# Mutations in a minibinder designed against RecX

The target was the regulatory protein RecX from Lachnospiraceae.

Target sequence: MTVTKIEPVTKTRYRIYVDGQFAFILYKGELSRYLIAEDAEITEETYETIRTEVILKRVKLKAMHLLSDMDRTEGQLRTKLRQGGYTEDMIDAAVDYVKSFGYIDDEAYVKRFIAGRKDKKSRREIYAALCRKGIPKEQIEAAMEDCYEKEDSCGAIRKILEKKKYDPATAKDEEKRRIMGFLTRRGFSYDDIRQVIQVSEWNA

Starting binder sequence: MSKEIFKEIKEKLEKFEEAIEKGKDPKKLRKLMRALIKLMYEEEETMYEEGEEDYEKLMEKVFNARAEFKKIIQ

The two are predicted to dock like this:
Amino acid sequence: MTVTKIEPVTKTRYRIYVDGQFAFILYKGELSRYLIAEDAEITEETYETIRTEVILKRVKLKAMHLLSDMDRTEGQLRTKLRQGGYTEDMIDAAVDYVKSFGYIDDEAYVKRFIAGRKDKKSRREIYAALCRKGIPKEQIEAAMEDCYEKEDSCGAIRKILEKKKYDPATAKDEEKRRIMGFLTRRGFSYDDIRQVIQVSEWNA
Amino acid sequence: MSKEIFKEIKEKLEKFEEAIEKGKDPKKLRKLMRALIKLMYEEEETMYEEGEEDYEKLMEKVFNARAEFKKIIQ
């Protein structure tokens, strides 16, 4: 195997290419230790030693560090590790490692996220936010089915109407259209909006 | 130099382990673990290059301590 390119990333970190393909990022001292230089030959044994003895330990420590200052989803952790220049197989190993200690738990994360927001946010708003946190759509859909009900949606609408001081007894058609438009832009379904407003008008 | 960094990390780990045994509140335990991991990350190259065997042993101890902390907060 031939070291075909060494590219500086920082003062101390170098991107190493082996046989024309990206292999790993090494520190300057590691170049000397493993005799890594452009056009140098390395054995398959040395290549695997670097992967298993250097890179794997480093990516596990990085994953632990990234989780030490805030909770993250698996998707968020993977994104951060890719930014660090680790390959997918190394990222997989690090993610599995931190999962084995319960440092990430997307199922629990999603349930807490919904529970904390369902009384003031629409289903669509919560769905979009969880997508941005890197949760797979199927997992979001399953959790929303279990944790977000029509009653939560209607309750959130009622809270908004109260804050906006919407009075069904005195509201003009223009005001009703404006509030329905606002609720629609917030992502509430027409059926839920209509149900809450019609019930309010009936009871007024 | 590397000798001092390994000593500092060992002292922080001992402090964390004592805090677990004393039943310290989980927020304090999390803060101690964050400080320990941050120091290990910041000094990773030094630790690896100048004390590889000690680095591996210390990393295993830290991960085991964090596993024990996880049991407490469950």

Every structure and outcome described here came from a model's prediction, and none from an experiment.

## K70M

Relative to the starting design, the first baseline, K70M seemed to leave predicted complex formation unaffected. The binder could not be placed reliably on RecX with either lysine or methionine at this site in its third helix. The baseline stood.

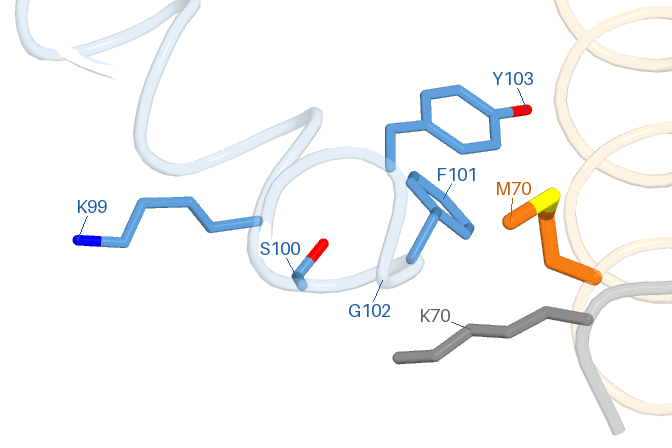
K70M near target S100, F101 and Y103, with the old side chain in gray, the new one in orange and target residues in blue. In every panel, a dashed line is a polar contact in that particular model; the text follows the consensus of the predictions, so the two can differ.

## E45D+F63V

With E45D+F63V, predicted affinity stayed at the baseline level. Shortening an acid in binder helix 2 and replacing an aromatic ring in helix 3 left the binding mode unresolved, and neither mutation was kept.

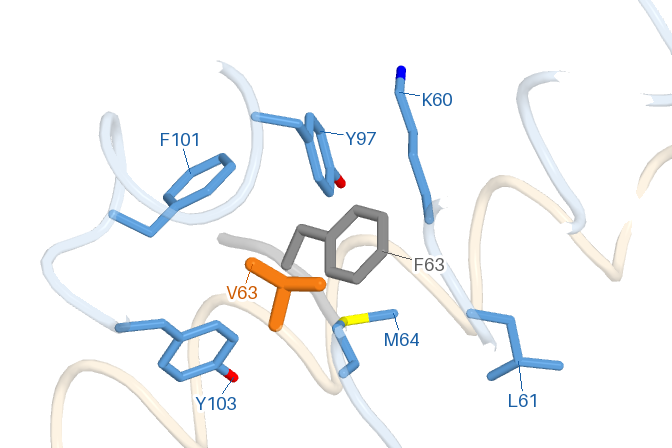
F63V near target K60, L61, M64 and Y97.

## K38S

Modelled binding remained comparable after K38S. The small serine in helix 2 grazed target H65 and S68, whereas the lysine had no reliable placement. This faint contact brought no advantage, and the mutant was set aside.

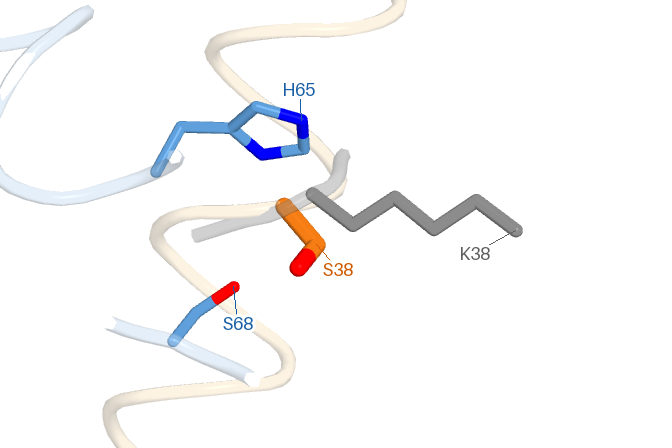
K38S beside target H65 and S68.

## E45L

E45L was likely a wash for predicted binding. A hydrophobic side chain at this helix 2 position did no more to settle the complex than the glutamate had, so the baseline was unchanged.

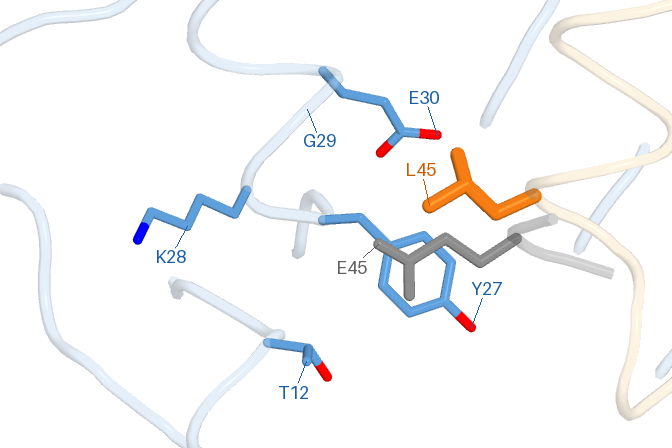
E45L near target T12, Y27 and E30.

## E56K

The E56K mutant was predicted to bind no differently. Reversing this charge in helix 3 still left the binder's position uncertain, and the starting design remained the baseline.

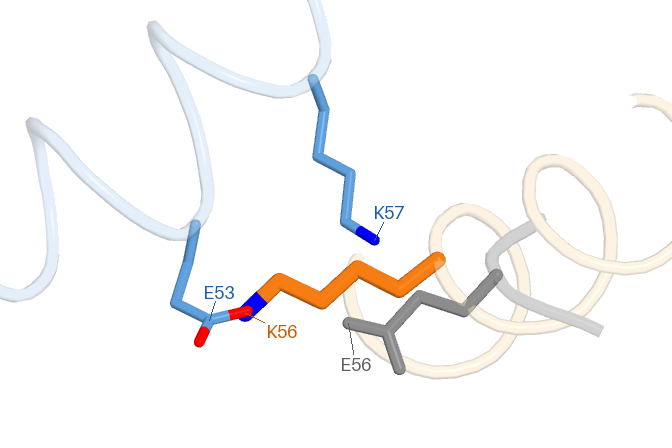
E56K near target E53 and K57.

## A67N

Relative to the baseline, A67N seemed to favor predicted complex formation strongly. The binder now took up a defined position, with the new asparagine in helix 3 hydrogen-bonded to target Y97. An amide can pair with a tyrosine hydroxyl as a methyl group cannot, and this directional contact may have helped fix the helices in place. A67N became the baseline.

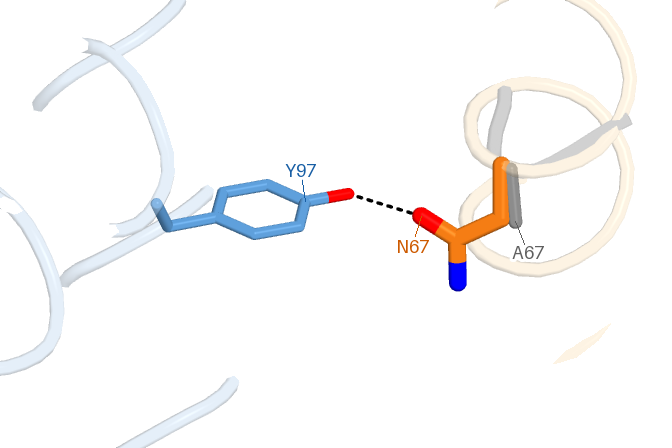
A67N beside target Y97, with the old binder laid onto the new pose.

## R34A+Y41F

Predicted affinity diminished with R34A+Y41F. In helix 2, binder R34 had rested against target S68 and hydrogen-bonded to its backbone, while alanine scarcely reached it. Phenylalanine at 41 preserved the tyrosine's packing against target L61, K62 and H65. The contacts thus pointed toward the loss of the arginine, although the mutations were not separated. Both were discarded.

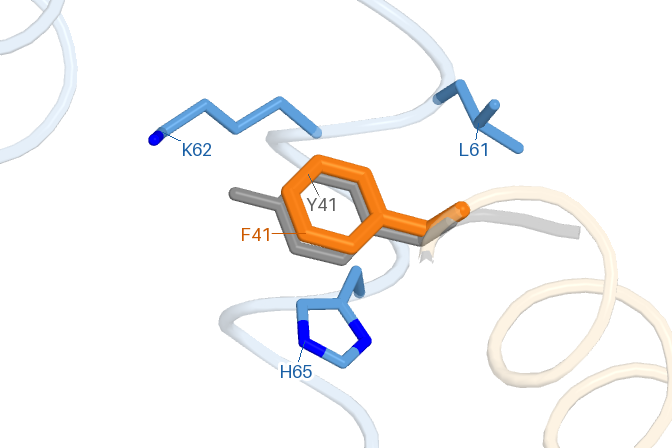
Y41F against target L61, K62 and H65.

## I37L+E44R

Modelled binding deteriorated sharply after I37L+E44R, and the complex lost its defined arrangement. Both sites lay in helix 2. Binder I37 had packed against target L61, M64 and H65. Binder E44 had lain against target Y27 and R58, hydrogen-bonding to the former and forming a salt bridge with the latter. An arginine there would replace attraction to R58 with repulsion, a plausible cause, but the different branching of leucine could also have contributed. The pair was rejected.

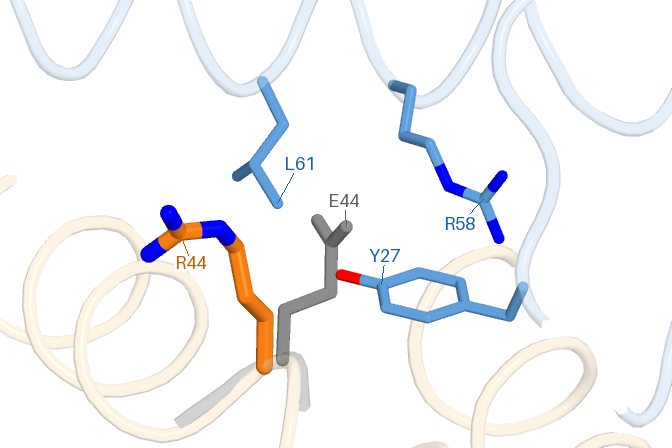
E44R near target Y27, R58 and L61, with the mutant laid onto the earlier design's pose.

## E60M+F63M

E60M+F63M was likely a setback for predicted binding. In helix 3, binder F63 had nestled among target K57, K60, L61, M64 and Y97, while E60 only brushed K57. The mutant docked differently, with M60 against target M64 and F101, and M63 against M64, L67, S68 and Y103. Losing the ring, adding a hydrophobic side chain at 60, or both may have drawn the binder into this less favorable arrangement. Neither mutation was retained.

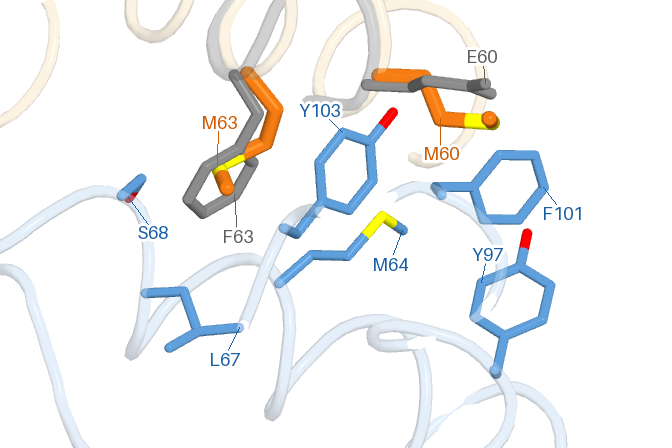
E60M+F63M near target M64, L67, S68, F101 and Y103, with the old binder laid onto the new pose.

## E52M

The E52M mutant was predicted to bind better. The glutamate in helix 3 had made no lasting contact, whereas methionine packed against target G29 and R33. A flexible, uncharged side chain probably suited the exposed glycine backbone and the aliphatic stem of the arginine. Elsewhere, binder Y48 gained a hydrogen bond to target E30, and binder R66 lost its packing against target Y103. E52M joined A67N in the baseline.

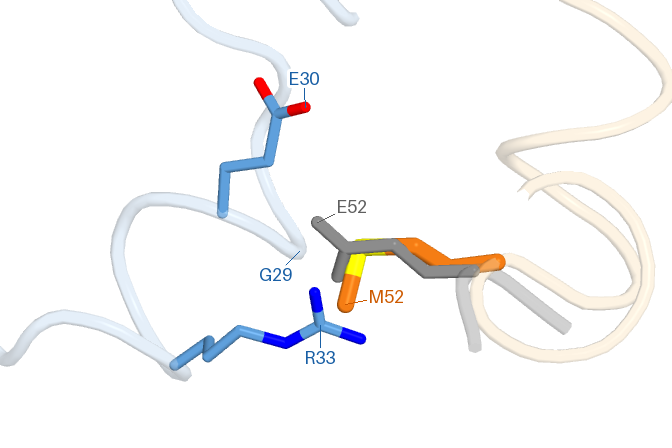
E52M beside target G29, E30 and R33.

## M52S+N67F

Relative to the baseline, M52S+N67F seemed to disfavor predicted complex formation severely, and no dependable docked structure remained. Serine was presumably too short to cover target G29 and R33, and phenylalanine could not reproduce the hydrogen bond to target Y97. Because the binder had docked without M52 before, the loss of N67 was the stronger suspect, though this mutant did not isolate it. The baseline was kept.

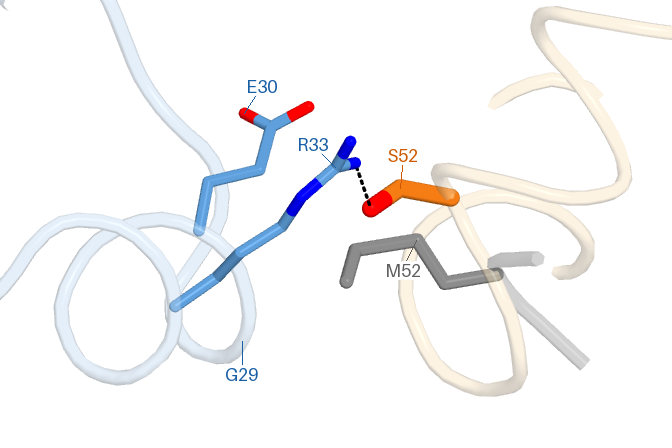
M52S near target G29, E30 and R33.

## R66M+I73A

Predicted affinity improved over the baseline with R66M+I73A. In helix 3, binder R66 had packed against target M64 and F101. Methionine lay against Y97 and F101 instead, offering these rings a nonpolar partner. Position 73, in the terminal loop, made no persistent contact as either residue.

The surrounding interface also adjusted. Binder R30 and M33 gained packing against target Y103, and M33 also reached target M64. Binder Y41 and F63 lost their packing against target L61 and M64, respectively, and the hydrogen bond from binder Y48 to target E30 disappeared. The contacts suggested a benefit from M66, but an indirect effect of A73 could not be excluded. Both were carried forward.

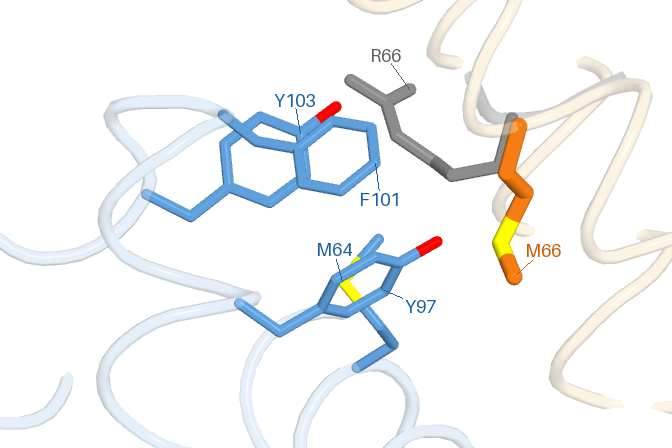
R66M among target M64, Y97, F101 and Y103.

## Q74F

Modelled binding remained comparable after Q74F. The binder's last residue had no stable contact with RecX as glutamine or phenylalanine, so the ring found no partner. Binder M33 gained packing against target F101 without evident benefit, and the mutation was dropped.

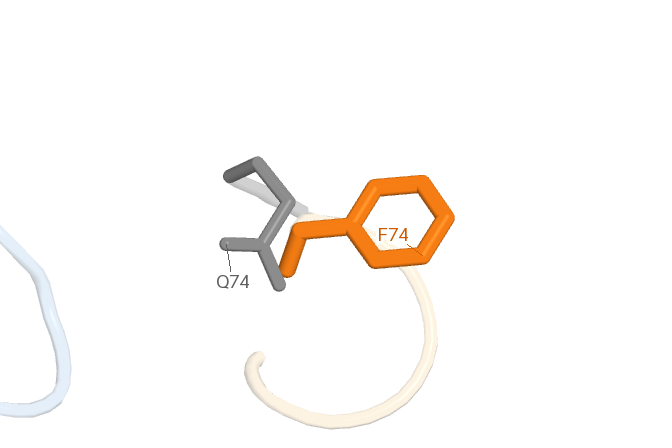
Q74F, with no target residue close enough to be drawn.

## F63W

F63W was likely a step backward for predicted binding. Tryptophan in helix 3 touched the same target residues as phenylalanine: K57, K60, L61 and Y97. Elsewhere, packing was lost between binder E44 and target R58, and between binder M59 and target K57. Binder E45 gained a hydrogen bond to target T10, and binder M66 gained packing against target M64. The larger ring may have nudged the helices out of their best fit, although its own contacts did not explain the decline. F63 was retained.

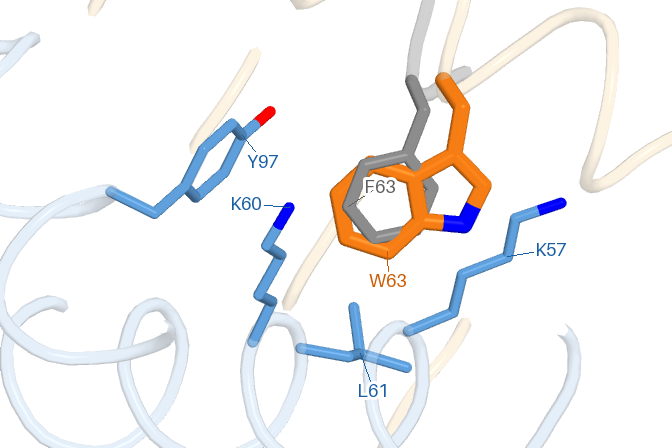
F63W against target K57, K60, L61 and Y97.

## Y48F+E49K

The Y48F+E49K mutant was predicted to bind about as well as the baseline. In helix 2, phenylalanine kept the tyrosine's packing against target Y27 and E30 but lost both the packing and the hydrogen bond with R58. Lysine at 49 only skimmed target T12, on which the glutamate had rested. Binder M59 gained packing against target L61, while binder E44 lost its packing against target R58. The hydroxyl at 48 appeared dispensable in this combination, but the pair was not adopted.

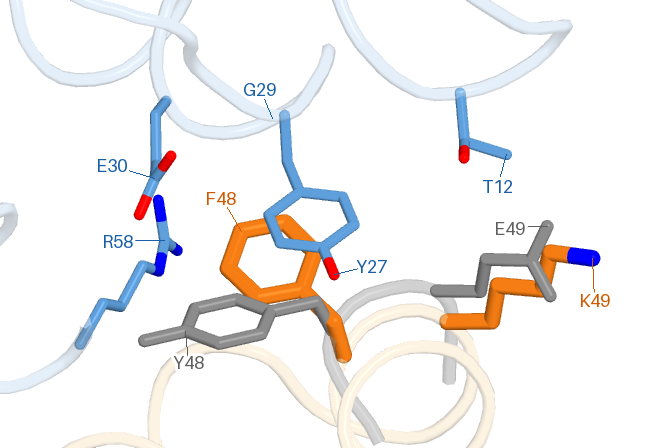
Y48F+E49K near target T12, Y27, E30 and R58.

## E49G

Relative to the baseline, E49G seemed to leave predicted complex formation unaffected. Removing this helix 2 side chain abolished its contact with target T12. Together with the preceding mutant, this suggested that the contact contributed little. The baseline did not change.

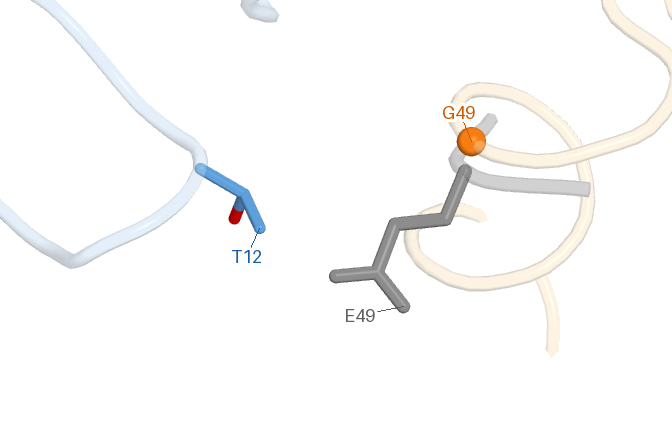
E49G near target T12.

## The resulting design and the preferences of RecX

The best design carried E52M+R66M+A67N+I73A. It had a confidently modelled interface and was predicted to bind far better than the starting design.

Final binder sequence: MSKEIFKEIKEKLEKFEEAIEKGKDPKKLRKLMRALIKLMYEEEETMYEEGMEDYEKLMEKVFNAMNEFKKIAQ

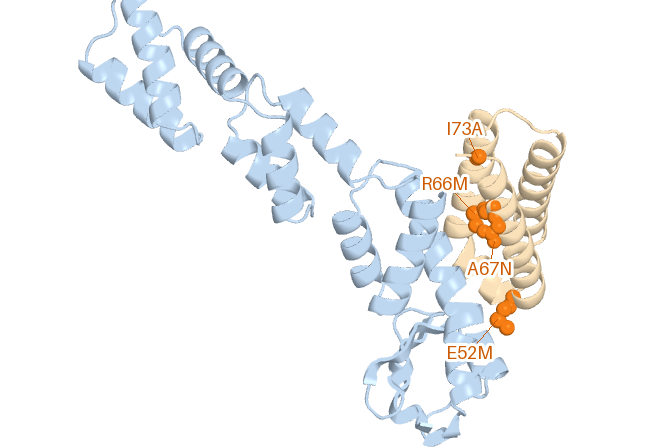
The whole final complex, with the target in pale blue, the binder in pale orange and side chains that differ from the start as orange spheres.

On binder helix 3, the predictions favored a hydrogen-bonding side chain at 67 facing target Y97, where asparagine gave the clearest single gain. They also favored methionine at 52 over target G29, E30 and R33, and phenylalanine at 63 among target K57, K60, L61 and Y97. Methionine at 66 appeared to suit target Y97 and F101, although it was tested only with I73A.

On helix 2, the evidence came from paired mutations and was less decisive. It supported a long polar residue at 34 near target S68, isoleucine at 37 against target L61, M64 and H65, and aromatic rings at 41 and 48. An acid was favored at 44, which in the final model hydrogen-bonded to target Y27 and formed a salt bridge with target R13. Positions 49 and 74 tolerated change. The neutral results at 38, 45, 56 and 70 came before the binder had a settled position and were weak evidence of tolerance.

The predictions argued against enlarging F63 to tryptophan or pairing methionines at 60 and 63. They also counselled against a positive charge at 44, facing the target's arginines, and against giving up the hydrogen bond at 67 together with the packing at 52.